The nanobody covered a patch of a YhcH/YjgK/YiaL family protein from the Tenebrionibacter/Tenebrionicola group where strands, loops and short helices brought hydrophobic and charged side chains together. Every structure and outcome here was computed, so better and worse refer to predictions and not to measured affinities.

Target sequence: MIVGNILAPLHWLPVTVRQAIERFKVNKIRERPGGRYAIDGDRLFVLISDDMTEPREARLAEYHMHYLEIHIVLDGREGIAFSCHPAGHAGNNWLVENDVVFIAEGQQEKILILEPDDFAIFWPGEVYKPLCAVDEPARLRKAIIKMWVK

Starting nanobody: QVQLVESGGGLVQPGGSLRLSCAASGSISYYSIMGWYRQAPGKQRELVAHITRYFDAKYADSVKGRFTISRDNAKNTVYLQMNSLKPEDTAVYYCNEPNIIKKGGVVVLDREGASWGQGTQVTVSS

Numbering is sequential along each chain, with no antibody scheme. At the start, the binder's CDR1 lay by target Arg59 and Leu60, CDR2 reached from Gly34 to Asn98, and CDR3 covered Leu60, Trp94, Leu95 and Phe102. Each step altered the binder and was compared with the incumbent, the best design so far.

The first step evaluated Val106→Tyr and Val107→Asp in CDR3, and predicted binding was far weaker than the incumbent's. Val106 had only grazed target Ala104, but Val107 had nestled against Leu60, Phe102, Ile103 and Ala104. The variant could not be placed reliably. Burying a carboxylate in that hydrophobic patch was a plausible cost, though the substitutions were not separated.

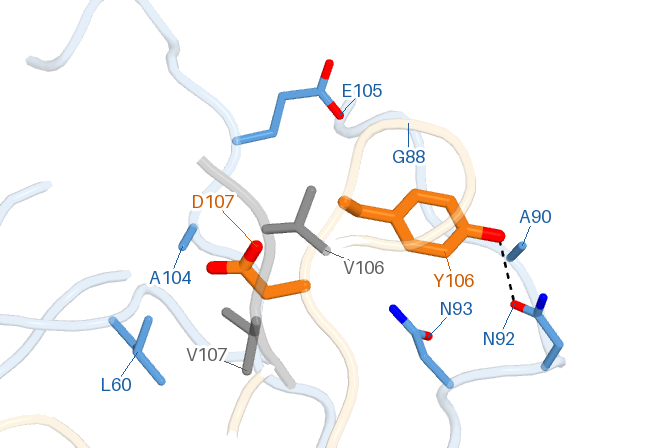
Val106→Tyr and Val107→Asp near target Leu60 and Ala104, with old side chains gray, new ones orange and target residues blue. Each close-up shows one of several predicted models, with close polar atoms joined by dashes; a bond that most other predictions lack is treated as absent in the text.

According to the prediction, Arg53→Tyr, Tyr54→Thr and Phe55→Trp made the binder worse at holding the target. The original CDR2 residues had supplied, respectively, a salt bridge to target Asp51, contact with Leu47 and Ile144, and cover for Gly34 and Gly35. No dependable pose emerged to show which change mattered.

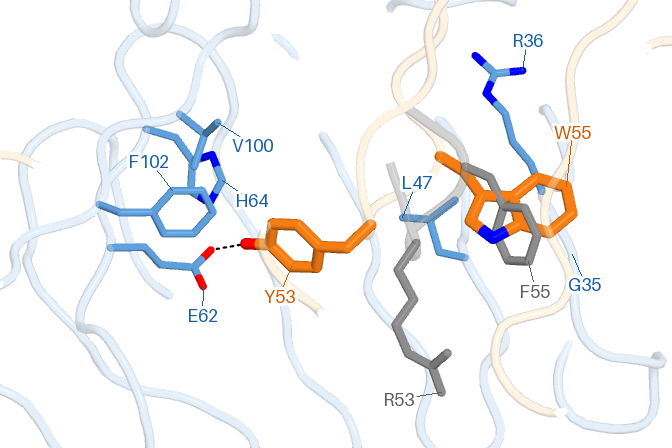
Arg53→Tyr and Phe55→Trp, with target Gly35, Arg36 and Leu47.

Introducing Tyr31→Glu and Leu109→Glu brought a decline in predicted binding. In CDR1, Tyr31 had lain against target Arg59, Leu60 and Phe102, hydrogen bonding to Arg59 and the Leu60 backbone. In CDR3, Leu109 had rested on target Trp94. The new pose was uncertain, but charged side chains probably suited these largely nonpolar contacts poorly.

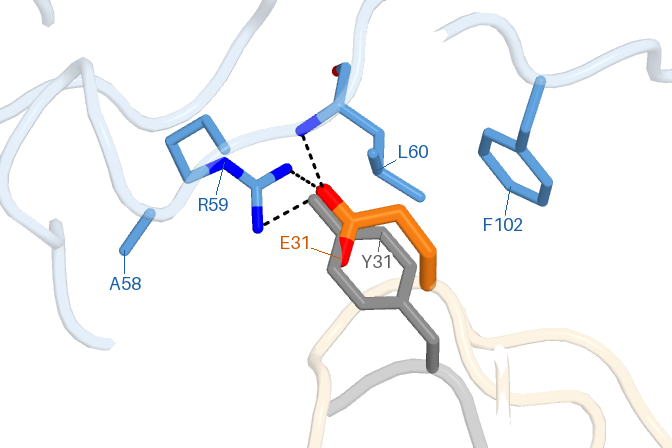
Tyr31→Glu beside target Arg59, Leu60 and Phe102.

For Phe55→Trp with Asp56→Ser, the computed verdict was stabilizing for binding. The larger ring kept target Gly34 and Gly35 and also reached Arg36 and Leu47. Ser56 hydrogen bonded to target Asn98, which the aspartate had only brushed. Either gain may have outweighed the backbone hydrogen bonds lost by binder Lys102. This design became the incumbent.

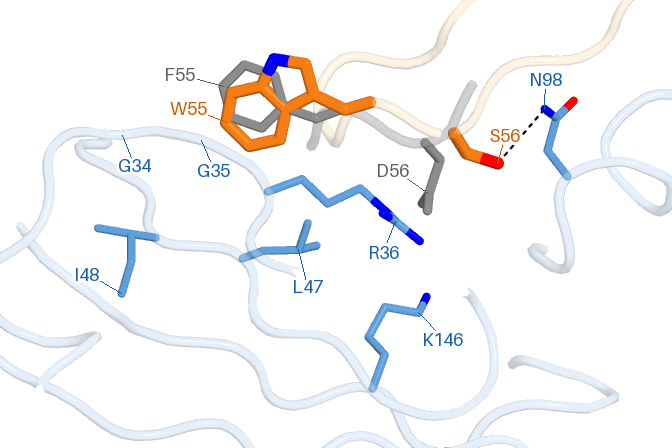
Phe55→Trp and Asp56→Ser, with target Arg36, Leu47 and Asn98.

With Val107→Tyr and Leu109→Met in place, the binder was predicted to hold the target far more loosely. The valine had fitted against target Leu60, Phe102 and Ile103, and the leucine against Trp94. Tyrosine may have been too bulky, but there was no trustworthy pose to confirm this.

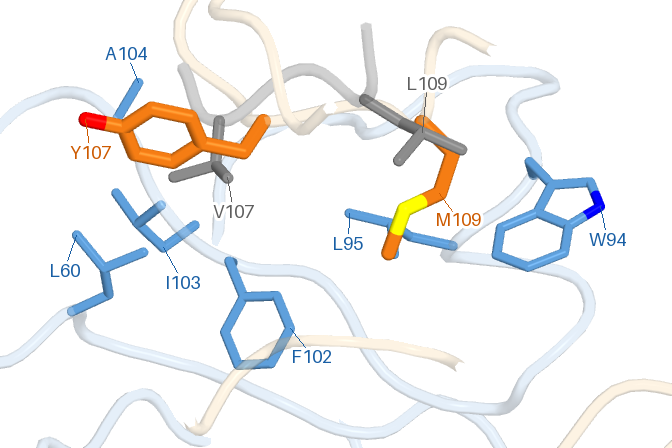
Val107→Tyr and Leu109→Met among target Leu60, Trp94 and Phe102.

The next step evaluated Tyr54→Ser, Trp55→Ser and Val107→Tyr, and modelled binding was far weaker. The serines removed the rings that had met target Leu47 and, for Trp55, Gly34 through Arg36. The complex was again unresolved, and both lost surface in CDR2 and crowding at binder position 107 were possible causes.

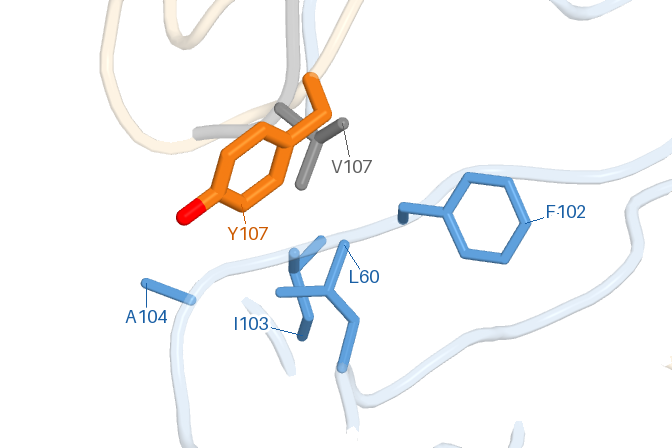
Val107→Tyr beside target Leu60, Phe102, Ile103 and Ala104.

According to the prediction, Lys58→Asn made the binder far better at holding the target. The CDR2 lysine had leaned on target Glu97 and hydrogen bonded to its backbone, whereas asparagine bonded to both Glu97 and Asn98. Binder Ile100 also settled against target Leu95 and Phe102. A short amide, able to donate and accept hydrogen bonds, apparently suited this site better than a long cation, despite the acidic neighbor. The substitution was carried forward.

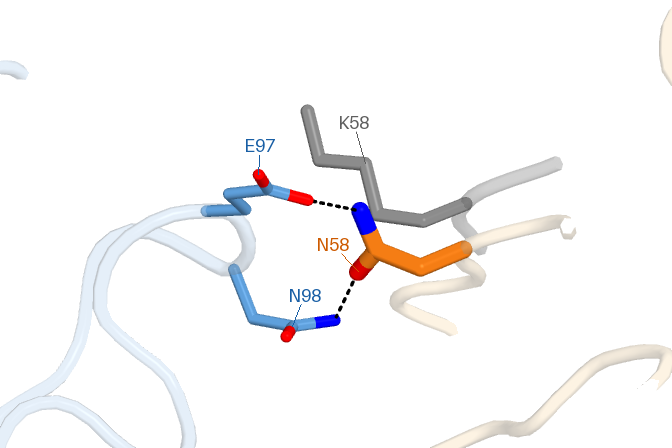
Lys58→Asn next to target Glu97 and Asn98.

Introducing Tyr31→Trp produced a large decline in predicted binding. Tryptophan still touched target Arg59 and Phe102, but it lost the Leu60 contact and the hydrogen bonds to Arg59 and the Leu60 backbone. Aromatic character alone seemed insufficient without tyrosine's shape and hydroxyl.

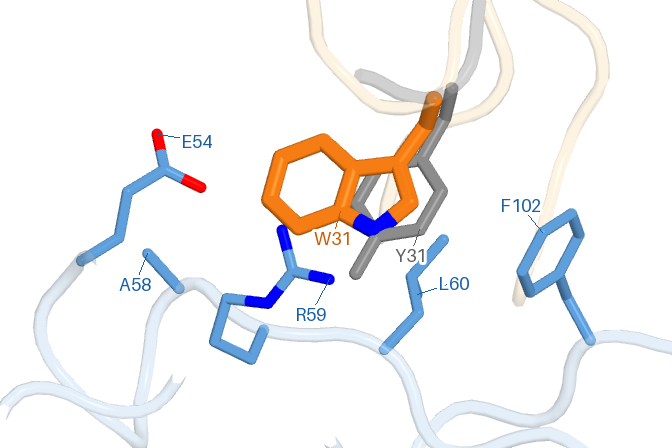
Tyr31→Trp, with target Arg59, Leu60 and Phe102.

For the reversion Ser56→Asp, the computed verdict was strongly destabilizing. Serine had held target Asn98 through hydrogen bonds and close contact. Aspartate instead formed a salt bridge with target Arg36 and touched Phe45 and Leu47, in a shifted pose where binder Tyr31 lost its hydrogen bonds. The new charge pair apparently could not repay the loss of those anchors.

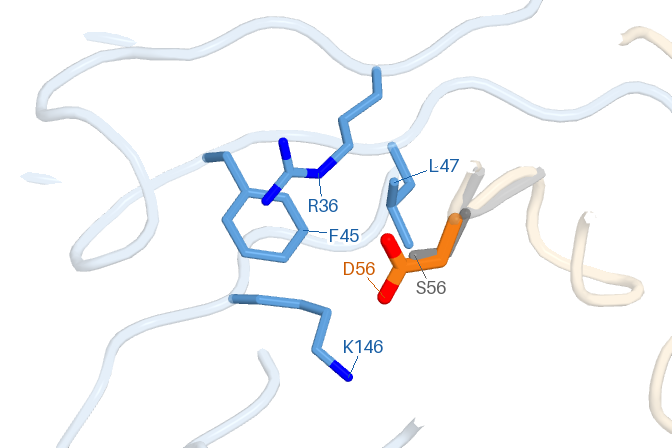
Ser56→Asp near target Arg36, Phe45 and Leu47, with the old binder laid onto the new pose.

Once Tyr30→Ile, Thr52→Pro and Tyr54→Met were made, the predicted grip was far looser. Tyr30 had touched target Asp51 and Leu131 and bonded to the Met52 backbone, Thr52 had skimmed Leu95 and Asn98, and Tyr54 had met Leu47. Proline might have distorted CDR2, but without a credible pose the cause stayed open.

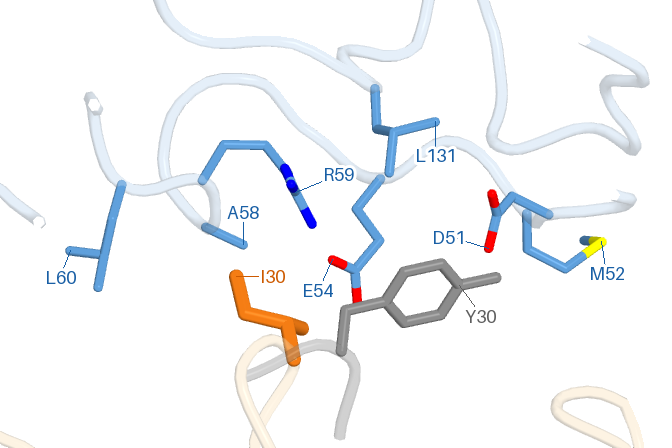
Tyr30→Ile near target Asp51, Met52 and Leu131.

Another step evaluated Tyr54→Thr, Ala57→Ile and Pro98→Val, and the binder was predicted to bind more strongly. Thr54 gave up contact with target Leu47 and hydrogen bonded through its backbone to Lys146. Binder Trp55 left target Gly34 and Gly35 and gained Phe45, while Ser56 gained target Val100 but lost a hydrogen bond to Asn98. Ile57 scarcely met the target, and binder position 98 made no lasting contact before or after. CDR2 may have seated better, though no single substitution could be credited. All three entered the incumbent.

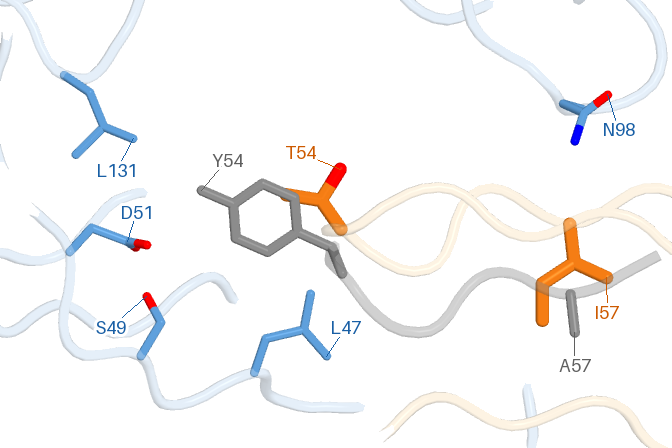
Tyr54→Thr and Ala57→Ile, with target Leu47 and Asn98.

According to the prediction, Arg53→Leu left the binder about equally good at holding the target. The salt bridge to target Asp51 disappeared and leucine found no steady partner, suggesting that the bridge contributed little. The incumbent kept its arginine.

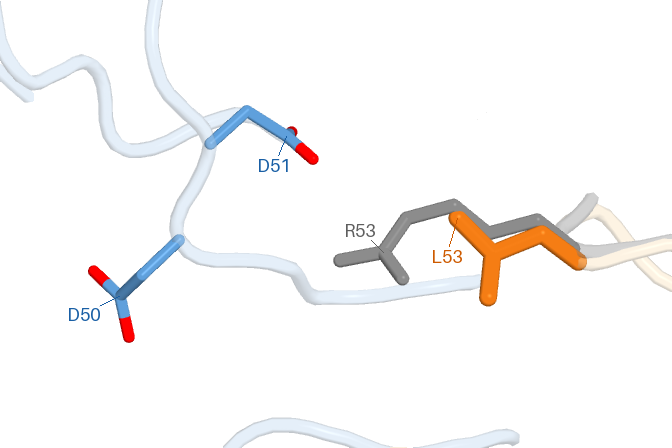
Arg53→Leu near target Asp50 and Asp51.

Introducing Tyr30→Asn and Ile100→Leu lowered predicted binding. Asn30 exchanged the ring's contacts with target Arg59 and Leu131 for a hydrogen bond to Glu54. In CDR3, Leu100 retained target Leu95 and Phe102 but no longer reached Leu60. Reduced nonpolar contact at either position could have been responsible.

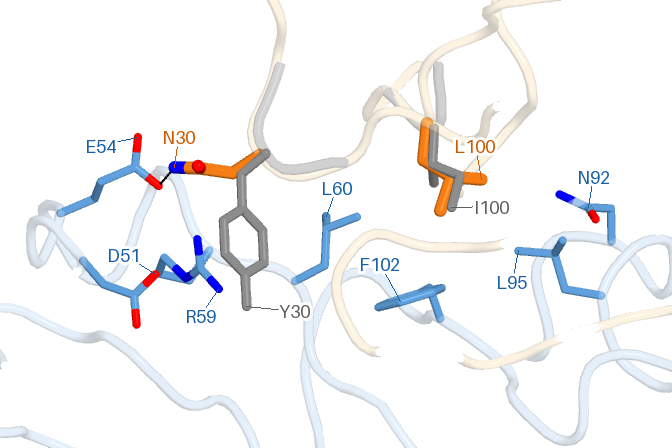
Tyr30→Asn and Ile100→Leu, with target Glu54, Arg59, Leu60 and Phe102.

For Ser56→Arg with Gly105→Tyr, the computed verdict was destabilizing. Arginine gained a hydrogen bond to target His64 and a salt bridge to Glu69, but put positive charge beside Lys146, to which serine had hydrogen bonded. Binder Trp55 also lost target Phe45. Binder position 105 remained marginal, just grazing target Ala104, so repulsion or crowding at 56 seemed the likelier cause.

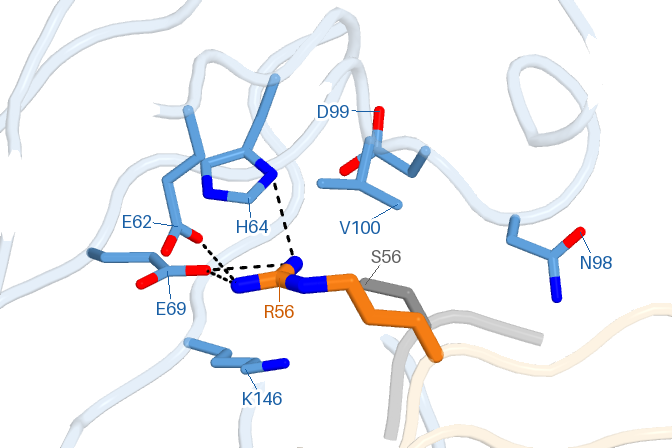
Ser56→Arg among target His64, Glu69, Asn98 and Lys146.

With Thr54→Val, Lys102→Gly and Leu109→Pro, the binder was expected to bind far more loosely. Val54 lost the backbone hydrogen bond to target Lys146. Gly102 gave up lysine's bond to the target Glu57 backbone and its contact with Leu60, while Pro109 still met Trp94. Glycine and proline may also have altered the shape of CDR3.

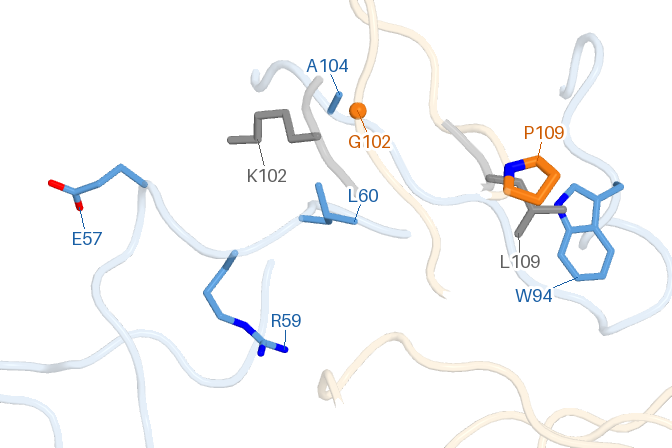
Lys102→Gly and Leu109→Pro, with target Glu57, Leu60 and Trp94.

A further step evaluated Tyr31→Gln, Ile51→Pro and Trp55→Tyr, and predicted binding was far weaker. This replaced the ring at target Arg59 and Leu60, shrank the one at Arg36, Phe45 and Leu47, and put proline at a CDR2 position with no stable target contact. The pose was too uncertain to apportion the loss.

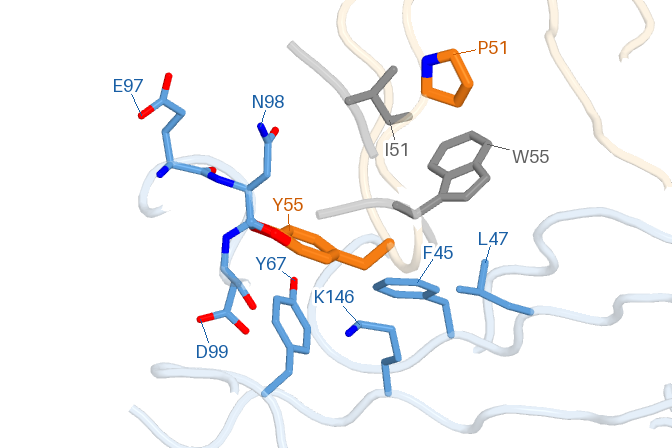
Ile51→Pro and Trp55→Tyr, with target Phe45, Leu47 and Asn98.

According to the prediction, Trp55→Phe made the binder far worse at holding the target. Phenylalanine touched target Gly35 and Arg36 but missed Phe45 and Leu47. Binder Thr54 and Ser56 also lost their links to target Lys146 and Val100, respectively. The larger indole thus appeared both to cover the hydrophobic patch and to position its neighbors.

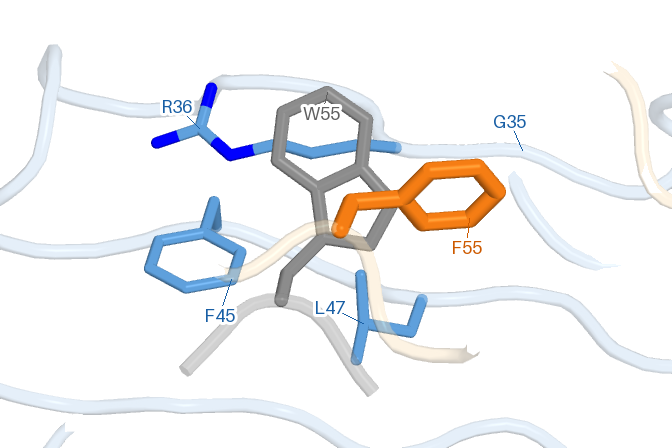
Trp55→Phe, with target Gly35, Arg36, Phe45 and Leu47.

Introducing Leu109→Ile gave no appreciable shift in predicted binding. Both isomers rested on target Trp94, which seemed to accept either shape, and added contacts to it from binder Ile33 and His50 brought no clear benefit. The incumbent stood.

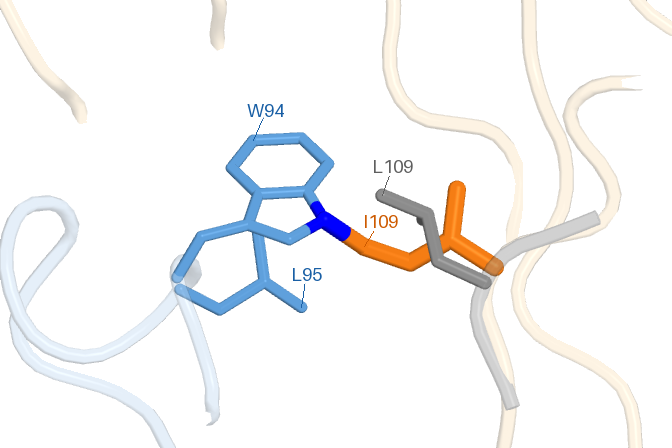
Leu109→Ile beside target Trp94 and Leu95.

The best design overall carried Tyr54→Thr, Phe55→Trp, Asp56→Ser, Ala57→Ile, Lys58→Asn and Pro98→Val. Its interface was modelled with confidence, and its predicted binding was far better than at the start.

Final nanobody: QVQLVESGGGLVQPGGSLRLSCAASGSISYYSIMGWYRQAPGKQRELVAHITRTWSINYADSVKGRFTISRDNAKNTVYLQMNSLKPEDTAVYYCNEVNIIKKGGVVVLDREGASWGQGTQVTVSS

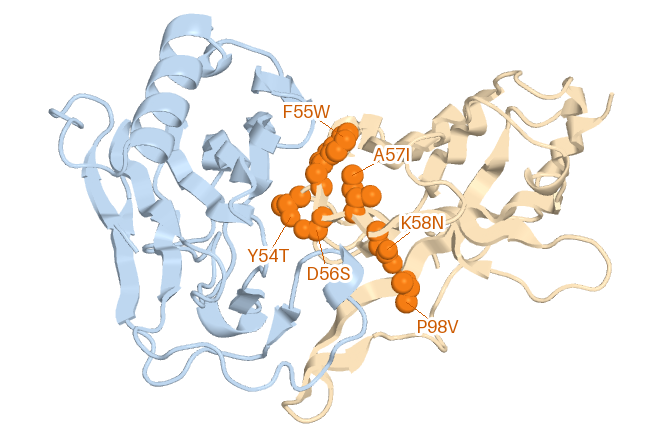
The final complex, with the target pale blue, the binder pale orange and side chains that differ from the start as orange spheres.

The predictions favored a binder that held two neighboring regions of this target. In CDR2 they favored tryptophan at 55 over target Arg36, Phe45 and Leu47, a small neutral serine at 56 by Asn98 and Lys146, and asparagine at 58 against Glu97 and Asn98. Around target Arg59, Leu60 and Phe102, they favored tyrosine at binder position 31 with its hydrogen bonds intact. Single substitutions supported each of these choices. Combined substitutions gave weaker support for binder Tyr30, Thr54 and Lys102, and for compact, branched hydrophobes at 100 and 107. Binder position 109 accepted leucine or isoleucine, and the Arg53 salt bridge appeared dispensable.

The clearest changes to avoid were tryptophan at binder position 31, phenylalanine at 55 and aspartate at 56. Arginine at 56, charge or bulk at 107, and new prolines in the loops occurred only in combinations predicted to bind worse. Overall, the predictions favored close fit and neutral hydrogen bonding over added salt bridges.